# Mutating a nanobody against a nuclear transport factor 2 family protein

The starting design was a 123-residue nanobody directed at a nuclear transport factor 2 family protein from the Sinorhizobium/Ensifer group. Every structure and binding effect described here was predicted by computation, not measured. Residues are numbered sequentially along each chain, without an antibody numbering scheme.

Target sequence: MGTIDRAEIELPVQRQLEAYNARDIEAFMPWWADDCQYYAFPSTLLAGGAVEIRERHIERFKEPDLHGTVLTRIVVGNVVIDHETVARTFPEGKGEVDVVCIYEVENGKIAKAWFKISEQRHL

Starting nanobody: QVQLQESGGGLVQAGGSLRVSCAASGRTISRYIMAWFRQAPGKEREFLAAMNSRGSTKYGDSVRGRFTISRDYAKNSVDLQLDGLRPEDTAVYYCAAQRDLDGLFYLGLIQYWGQGTQVTVSS

The two are predicted to dock like this:
């Protein structure tokens, strides 16, 4: 087995982001492992496995202005770390959140993920 | 699948107190963010308060310190205690619900609305 290809590690993360921004659940799901564990950082399980990840994102994709933009991406071995800003609509109006997204990639799919929401801003 | 019904509205003198309740049927609200809004005739709907599934609360600026949101798990309901009422608080009060995906309430993801209960504050 050769060295880990950065492009191969980034691929599922990039494809799921593109599908997320299109709010396309069928394009989104192939990039997640069947048994993927999906956390709020550091250890709160939000969804266990692809079925729960699908259910979660069907609900999230109902938000019409949802859009994630990667400001910085770090790739270390099989781990991708994205600083995203995500457009959201709060009760006060439109805004965005900063999110640190951590992905562990195995066999062309996301095997584990962790998310930490940091800053919220009203636009 | 979830149906929300508000109750407890009525006529109250300025400076008085009132408790409005939102009963949910069809499904337990334990996985939902529950919120209250109000709308006076000719005005935009205004966010008042929200409580996520872990008990964390958020209040609109105009009501902070006067209104208190709480849950009654036995009744599968969410209440809003209205203290220090003013004529400007006269409105229809609405309950709303959204699946709790990340602890934050997003205006674009509201799934269910109640029919509203009228609160009238006389001087």
């Amino acid at each position: 087995m050769g060295t880990i290809d950065r492009a191969e590690i980034e691929l599922p993360v990039q494809r799921q982001l593109e599908a997320y921004n299109a709010r396309d659940i069928e394009a989104f799901m192939p990039w997640w492992a069947d048994d993927c564990q999906y956390y709020a950082f550091p250890s709160t399980l939000l969804a266990g496995g692809a079925v729960e990840i699908r259910e979660r994102h069907i609900e999230r994709f109902k938000e019409p202005d949802l859009h994630g933009t990667v400001l910085t991406r770090i790739v270390v071995g099989n781990v991708v770390i994205d600083h995203e800003t995500v457009a959201r609509t709060f009760p006060e109006g439109k805004g965005e959140v900063d999110v640190v997204c951590i992905y562990e990639v195995e066999n062309g799919k996301i095997a584990k993920a962790w998310f930490k929401i940091s800053e919220q801003r009203h636009l | 699948q979830v149906q929300l019904q508000e109750s407890g509205g009525g006529l109250v003198q300025a400076g008085g107190s009132l408790r409005v309740s939102c009963a949910a049927s069809g499904r337990t609200i334990s996985r939902y963010i529950m919120a209250w809004f109000r709308q006076a005739p000719g005005k935009e709907r205004e966010f008042l308060a929200a409580m996520n599934s872990r008990g964390s609360t958020k209040y609109g600026d105009s009501v902070r310190g006067r209104f208190t949101i709480s849950r009654d798990y036995a009744k599968n309901s969410v209440d809003l205690q209205l203290d220090g009422l003013r004529p400007e608080d006269t409105a229809v009060y609405y309950c709303a619900a959204q699946r709790d995906l990340d602890g934050l309430f997003y205006l674009g993801l509201i799934q269910y609305w109640g029919q509203g209960t009228q609160v009238t504050v006389s001087s």

The nanobody sat on the target mainly through its CDR3 loop. Its Leu101 and Leu109 lay against the target's stretch from Arg56 to Glu63, while its Asp102 formed salt bridges with target Arg60 and Arg88. Binder Tyr106 hydrogen-bonded to target Arg88, and binder Leu107 paired backbones with target Thr89. Outside CDR3, framework Phe47 rested on target Pro91, and CDR2 Lys58 formed a salt bridge with target Glu92. Each design below mutated the best design so far and was compared with it.

Design 1. Leu109Phe + Gln111Leu had a negative predicted effect. In CDR3, Leu109 had lain against target Lys62 and Glu63, and Gln111 had only grazed target Glu59. The mutant could not be placed reliably, so its contacts are unknown. Adding hydrophobic surface beside these charged residues may have been a poor match.

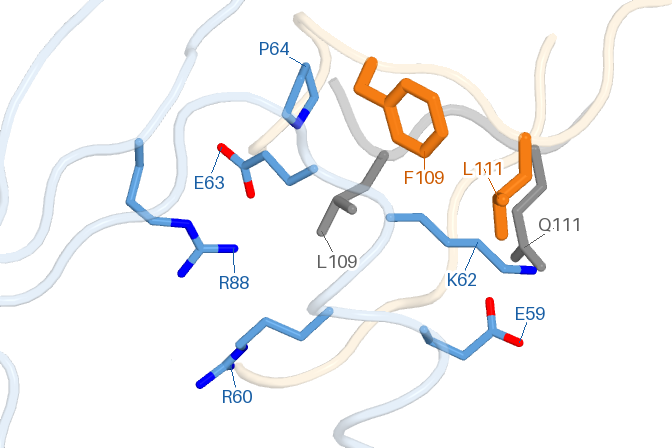
Leu109Phe + Gln111Leu near target Glu59, Lys62 and Glu63, with old side chains in gray, new ones in orange and target residues in blue. Each close-up shows one of several predicted models, with close polar atoms joined by dashes; the text counts only contacts that most of the models share.

Design 2. For Leu104Phe + Phe105Val, the predicted effect was positive. Phe104 kept the leucine's contact with target Ile117 but not with Gln120, and Val105 touched target Pro91 as the larger ring had. These similar contacts do not explain the gain or show which mutation supplied it. Both were carried forward.

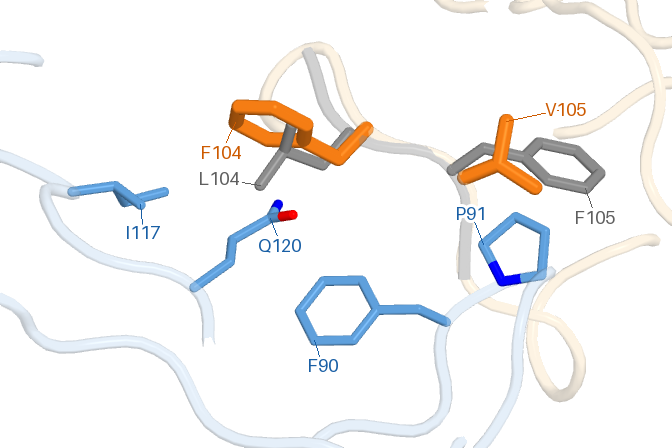
Leu104Phe + Phe105Val beside target Pro91, Ile117 and Gln120.

Design 3. Leu101Ile + Val105Phe gave a strongly negative predicted effect. Leu101 had touched target Glu59 and Arg60 and hydrogen-bonded through its backbone to Arg56, while Val105 had met target Pro91. No dependable arrangement emerged for the mutant. Since the starting design accommodated Phe105, suspicion falls on isoleucine, which branches close to the backbone, but it was not tested alone.

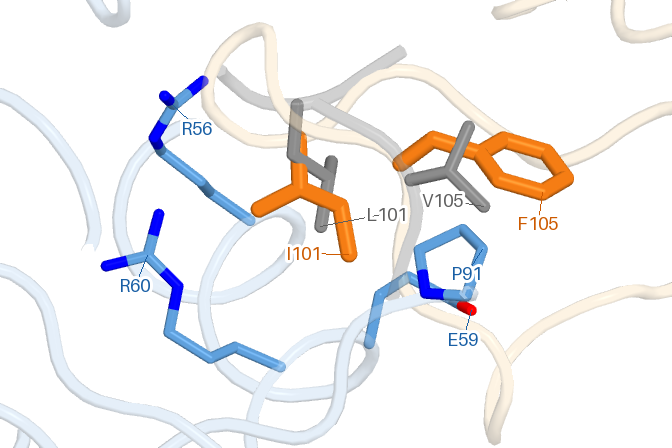
Leu101Ile + Val105Phe with target Arg56, Glu59, Arg60 and Pro91.

Design 4. The predicted effect of Leu101Met + Tyr106Phe was also strongly negative. Tyr106 had contacted target Glu63, Arg88 and Phe90, with a hydrogen bond to Arg88. Phenylalanine lacks its hydroxyl, and methionine put a more flexible chain where Leu101 had met the target's helix. Either could have mattered, and the modelled complex was too uncertain to interpret.

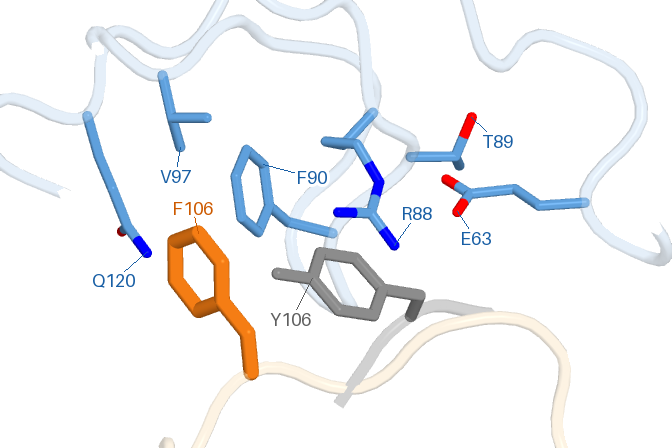
Tyr106Phe laid onto the earlier design's pose, near target Glu63, Arg88 and Phe90.

Design 5. With Leu109Asp, the predicted effect was strongly positive. Where leucine had touched target Lys62 and Glu63, aspartate formed salt bridges with target Arg56, Arg60 and Arg88. Meeting this cluster of positive charge probably outweighed the repulsion from nearby Glu63. The nanobody also shifted: its Gly108 gained a backbone hydrogen bond with target Arg60, its Tyr106 reached target Val97, and its Leu101 left target Arg56 and Glu59 for Leu46. Framework Phe37 lost contact with target Pro91. This became the best design so far.

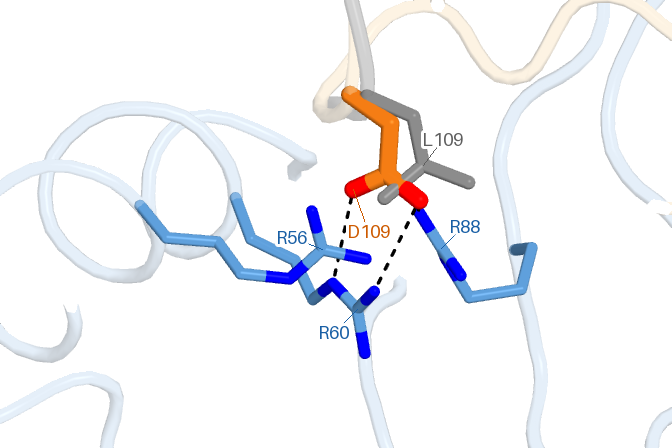
Leu109Asp among target Arg56, Arg60 and Arg88, with the old binder laid onto the new pose.

Design 6. Gly108Asp produced a large negative predicted effect. The glycine's backbone had hydrogen-bonded to target Arg60 and Glu63, and the mutant had no trustworthy placement. Glycine permits close approaches and backbone angles that other residues resist, so adding a side chain may have disturbed this fit. A negative charge beside target Glu63 could have added to the cost.

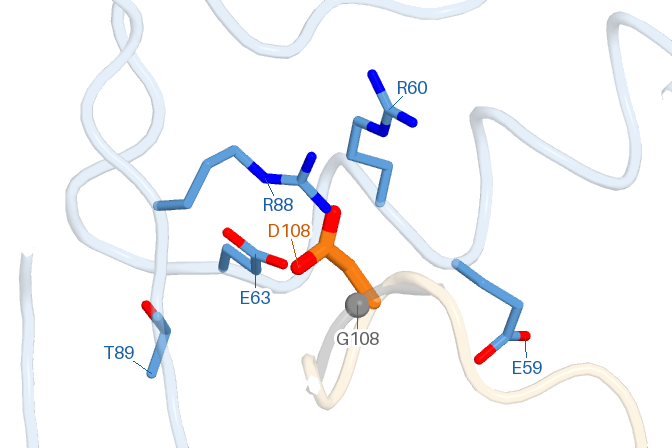
Gly108Asp laid onto the earlier design's pose, near target Arg60 and Glu63.

Design 7. Phe104Gly + Leu107Val was negative in its predicted effect. Position 104 traded a marginal contact with target Phe90 for an equally faint one with Gln120. Val107 preserved the leucine's backbone bond to target Thr89 and its contacts with Thr89, Phe90 and Pro91, and binder Asp102 even gained a hydrogen bond to target Gln120. The contacts leave the decline unexplained, though a looser loop or a smaller hydrophobic side chain could be responsible.

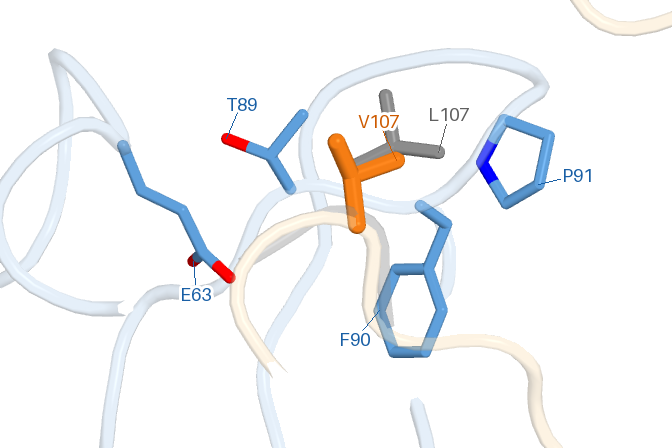
Leu107Val against target Thr89, Phe90 and Pro91.

Design 8. Gly108Leu had a strongly negative predicted effect. Leucine leaned on target Glu63, but the glycine's backbone bonds to Arg60 and Glu63 disappeared. Binder Asp109 lost target Arg56, Tyr106 lost target Val97, and Leu107 lost target Phe90. New contacts from binder Phe37, Phe47 and Phe104 did not compensate. With both a charged and a hydrophobic replacement faring badly, the likely problem was having any side chain at 108.

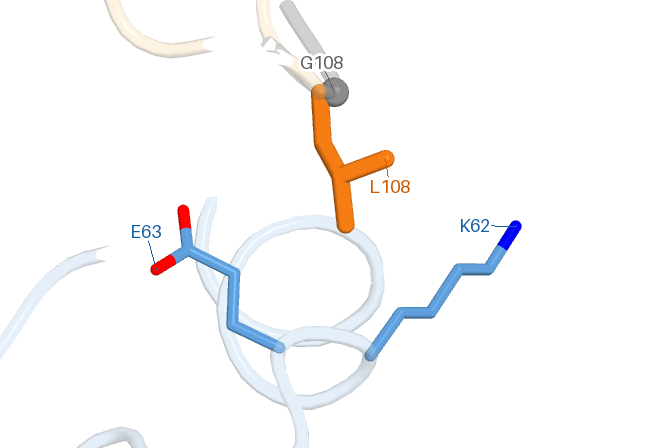
Gly108Leu beside target Lys62 and Glu63, with the old binder laid onto the new pose.

Design 9. A large negative effect was predicted for Tyr106His + Asp109Leu. Tyr106 had nestled against target Arg88, Phe90, Val97 and Ile117, a largely hydrophobic site that the smaller, more polar histidine might fill poorly. Restoring Leu109 removed the charge that had engaged the target's arginines. The mutant's position could not be established, and the histidine's share of the loss is unknown.

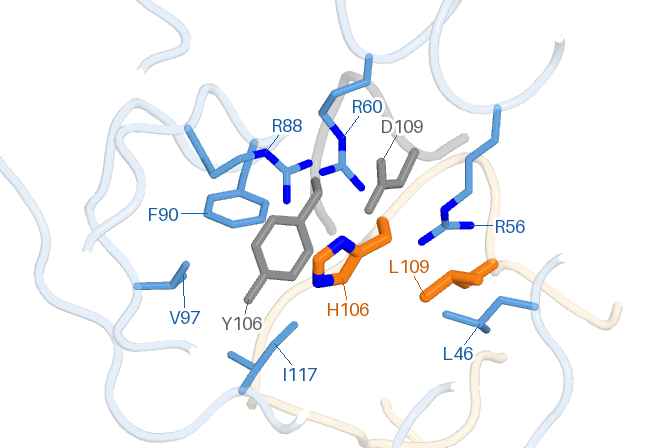
Tyr106His + Asp109Leu with target Arg56, Arg60, Arg88, Phe90, Val97 and Ile117.

Design 10. Phe104Asn + Val105Phe was predicted to be about neutral. Asn104 made fuller contact with target Phe90 than the phenylalanine had and hydrogen-bonded to target Gln120, while Phe105 took over the valine's contact with target Pro91. Both positions appeared to have some latitude, although opposing effects could have cancelled. Neither mutation was kept.

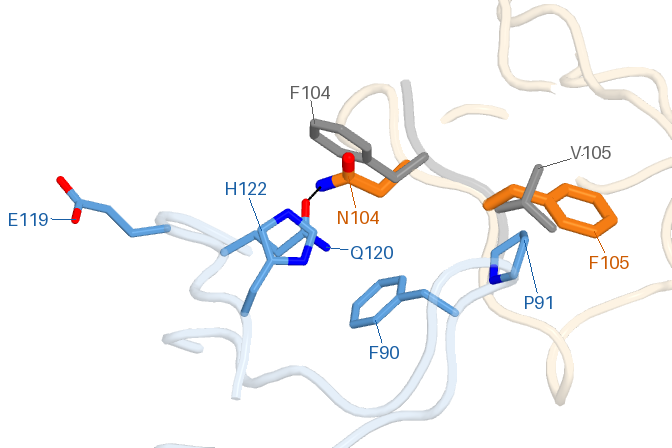
Phe104Asn + Val105Phe near target Phe90, Pro91 and Gln120.

Design 11. For Lys58His + Tyr106Asp, the predicted effect was strongly negative. In CDR2, His58 still touched target Glu92 but lost the lysine's salt bridge. Asp106 exchanged the tyrosine's broad ring contacts for salt bridges with target Arg60 and Arg88. The nanobody shifted, making new contacts with target Phe90 and Glu92, while its Leu107 lost target Phe90 and the backbone pairing with Thr89. The added salt bridges apparently could not offset these losses, though neither mutation was isolated.

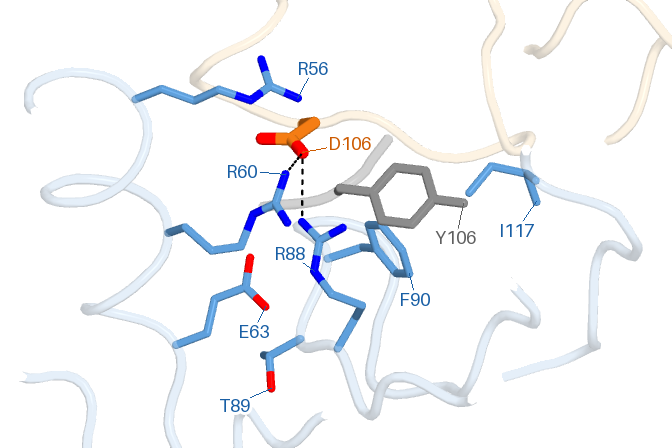
Tyr106Asp with target Arg60, Arg88, Thr89, Phe90 and Ile117.

Design 12. Val105Thr brought a strongly negative predicted effect. Valine had rested on target Pro91, and the mutant yielded no reliable complex. Threonine has nearly the same shape, but a hydroxyl replaces one methyl group. Since valine and phenylalanine had both been accommodated here, the position probably needed a nonpolar surface more than a particular size.

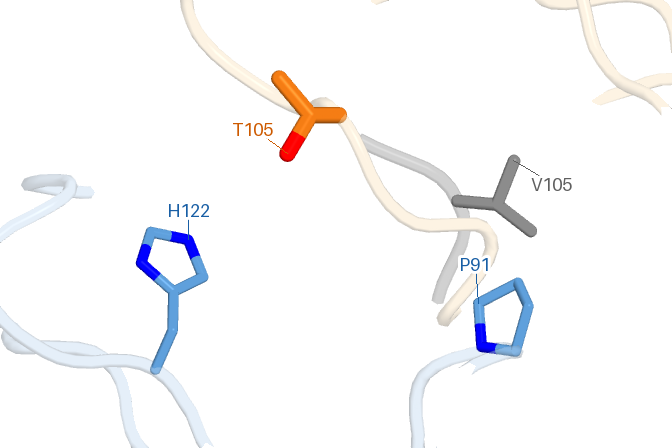
Val105Thr laid onto the earlier design's pose, near target Pro91 and His122.

Design 13. The predicted effect of Phe104Tyr was essentially neutral. Tyrosine reached target Phe90, Gln120 and His122, where phenylalanine had only brushed Phe90, and binder Asp102 gained a hydrogen bond to target Gln120. These extra contacts near the target's C-terminal end seemed to add little, and Phe104 stayed.

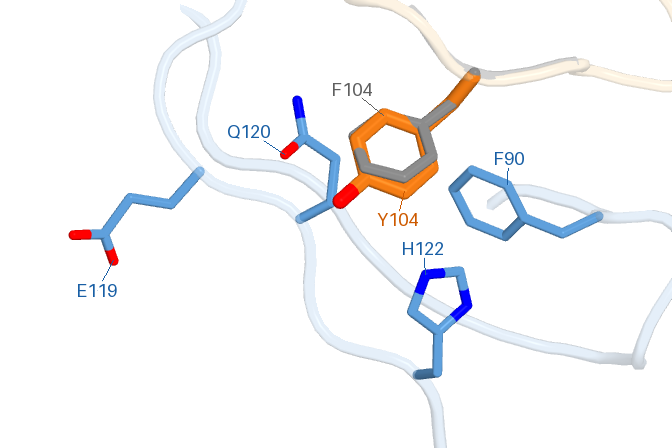
Phe104Tyr beside target Phe90, Gln120 and His122.

Design 14. Asp102Gln + Phe104Arg came out with a negative predicted effect. Gln102 touched target Ile117 just as the aspartate had, and Arg104 gained firmer contact with target Phe90 and a salt bridge with Glu92. The contacts do not account for the decline. One possibility is that making the loop more positive suited the arginine-rich site poorly.

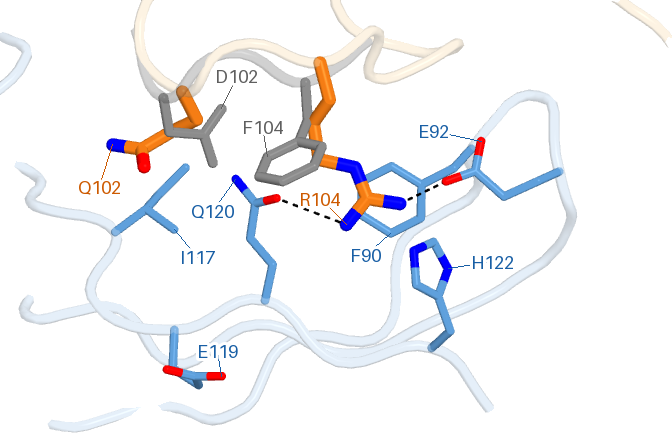
Asp102Gln + Phe104Arg near target Phe90, Glu92 and Ile117.

Design 15. Phe104Leu had a roughly neutral predicted effect. Leucine touched target Phe90 and Arg121, replacing the phenylalanine's slight contact with Phe90. As with tyrosine, the added contacts brought no clear benefit, suggesting that position 104 contributed little in this arrangement. The mutation was not kept.

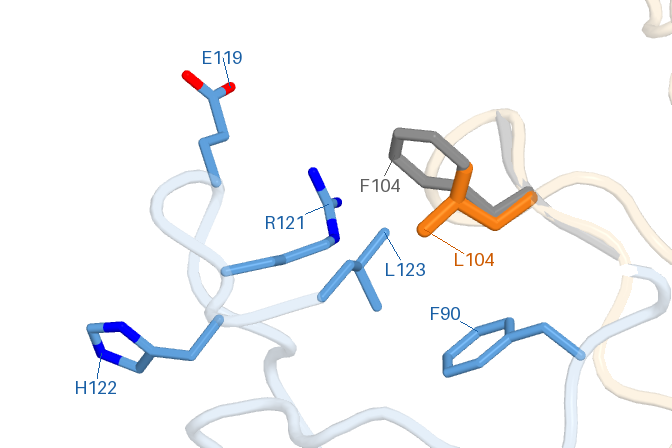
Phe104Leu beside target Phe90 and Arg121.

The best design overall was design 5, which carried Leu104Phe + Phe105Val + Leu109Asp. Its interface was modelled with confidence, and its predicted binding was far better than that of the starting design.

Final nanobody: QVQLQESGGGLVQAGGSLRVSCAASGRTISRYIMAWFRQAPGKEREFLAAMNSRGSTKYGDSVRGRFTISRDYAKNSVDLQLDGLRPEDTAVYYCAAQRDLDGFVYLGDIQYWGQGTQVTVSS

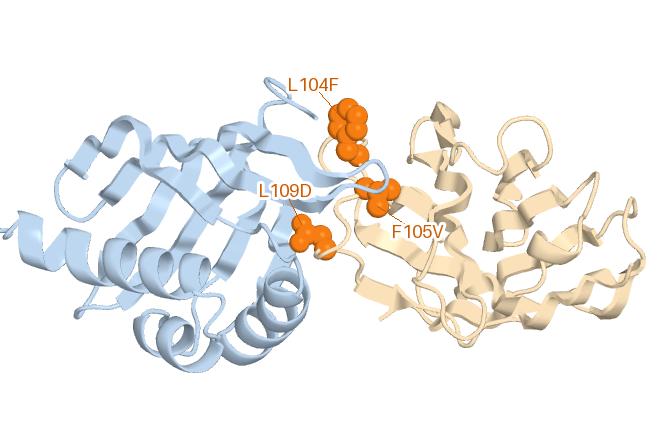
The final complex, with the target in pale blue, the binder in pale orange and side chains that differ from the start as orange spheres.

Against this target, the predictions favor an interface carried by binder positions 105 to 109. The clearest preferences are aspartate at 109, facing target Arg56, Arg60 and Arg88, and glycine at 108, letting the backbone bond to target Arg60 and Glu63. Position 105 favors a nonpolar side chain against target Pro91. Tyrosine at 106, against target Arg88, Phe90, Val97 and Ile117, and leucine at 107, along the strand at Thr89, appear worth keeping, as do binder Leu101, Asp102 and Lys58. All five, however, were changed only alongside other mutations. Position 104 accepted aromatic, aliphatic and neutral polar residues, although the pairs containing glycine or arginine there fared worse.

The predictions argue against a side chain at 108, a polar one at 105, or a hydrophobic one at 109. They also give little reason to pursue extra salt bridges or peripheral contacts, especially at the expense of the central hydrophobic contacts and backbone hydrogen bonds.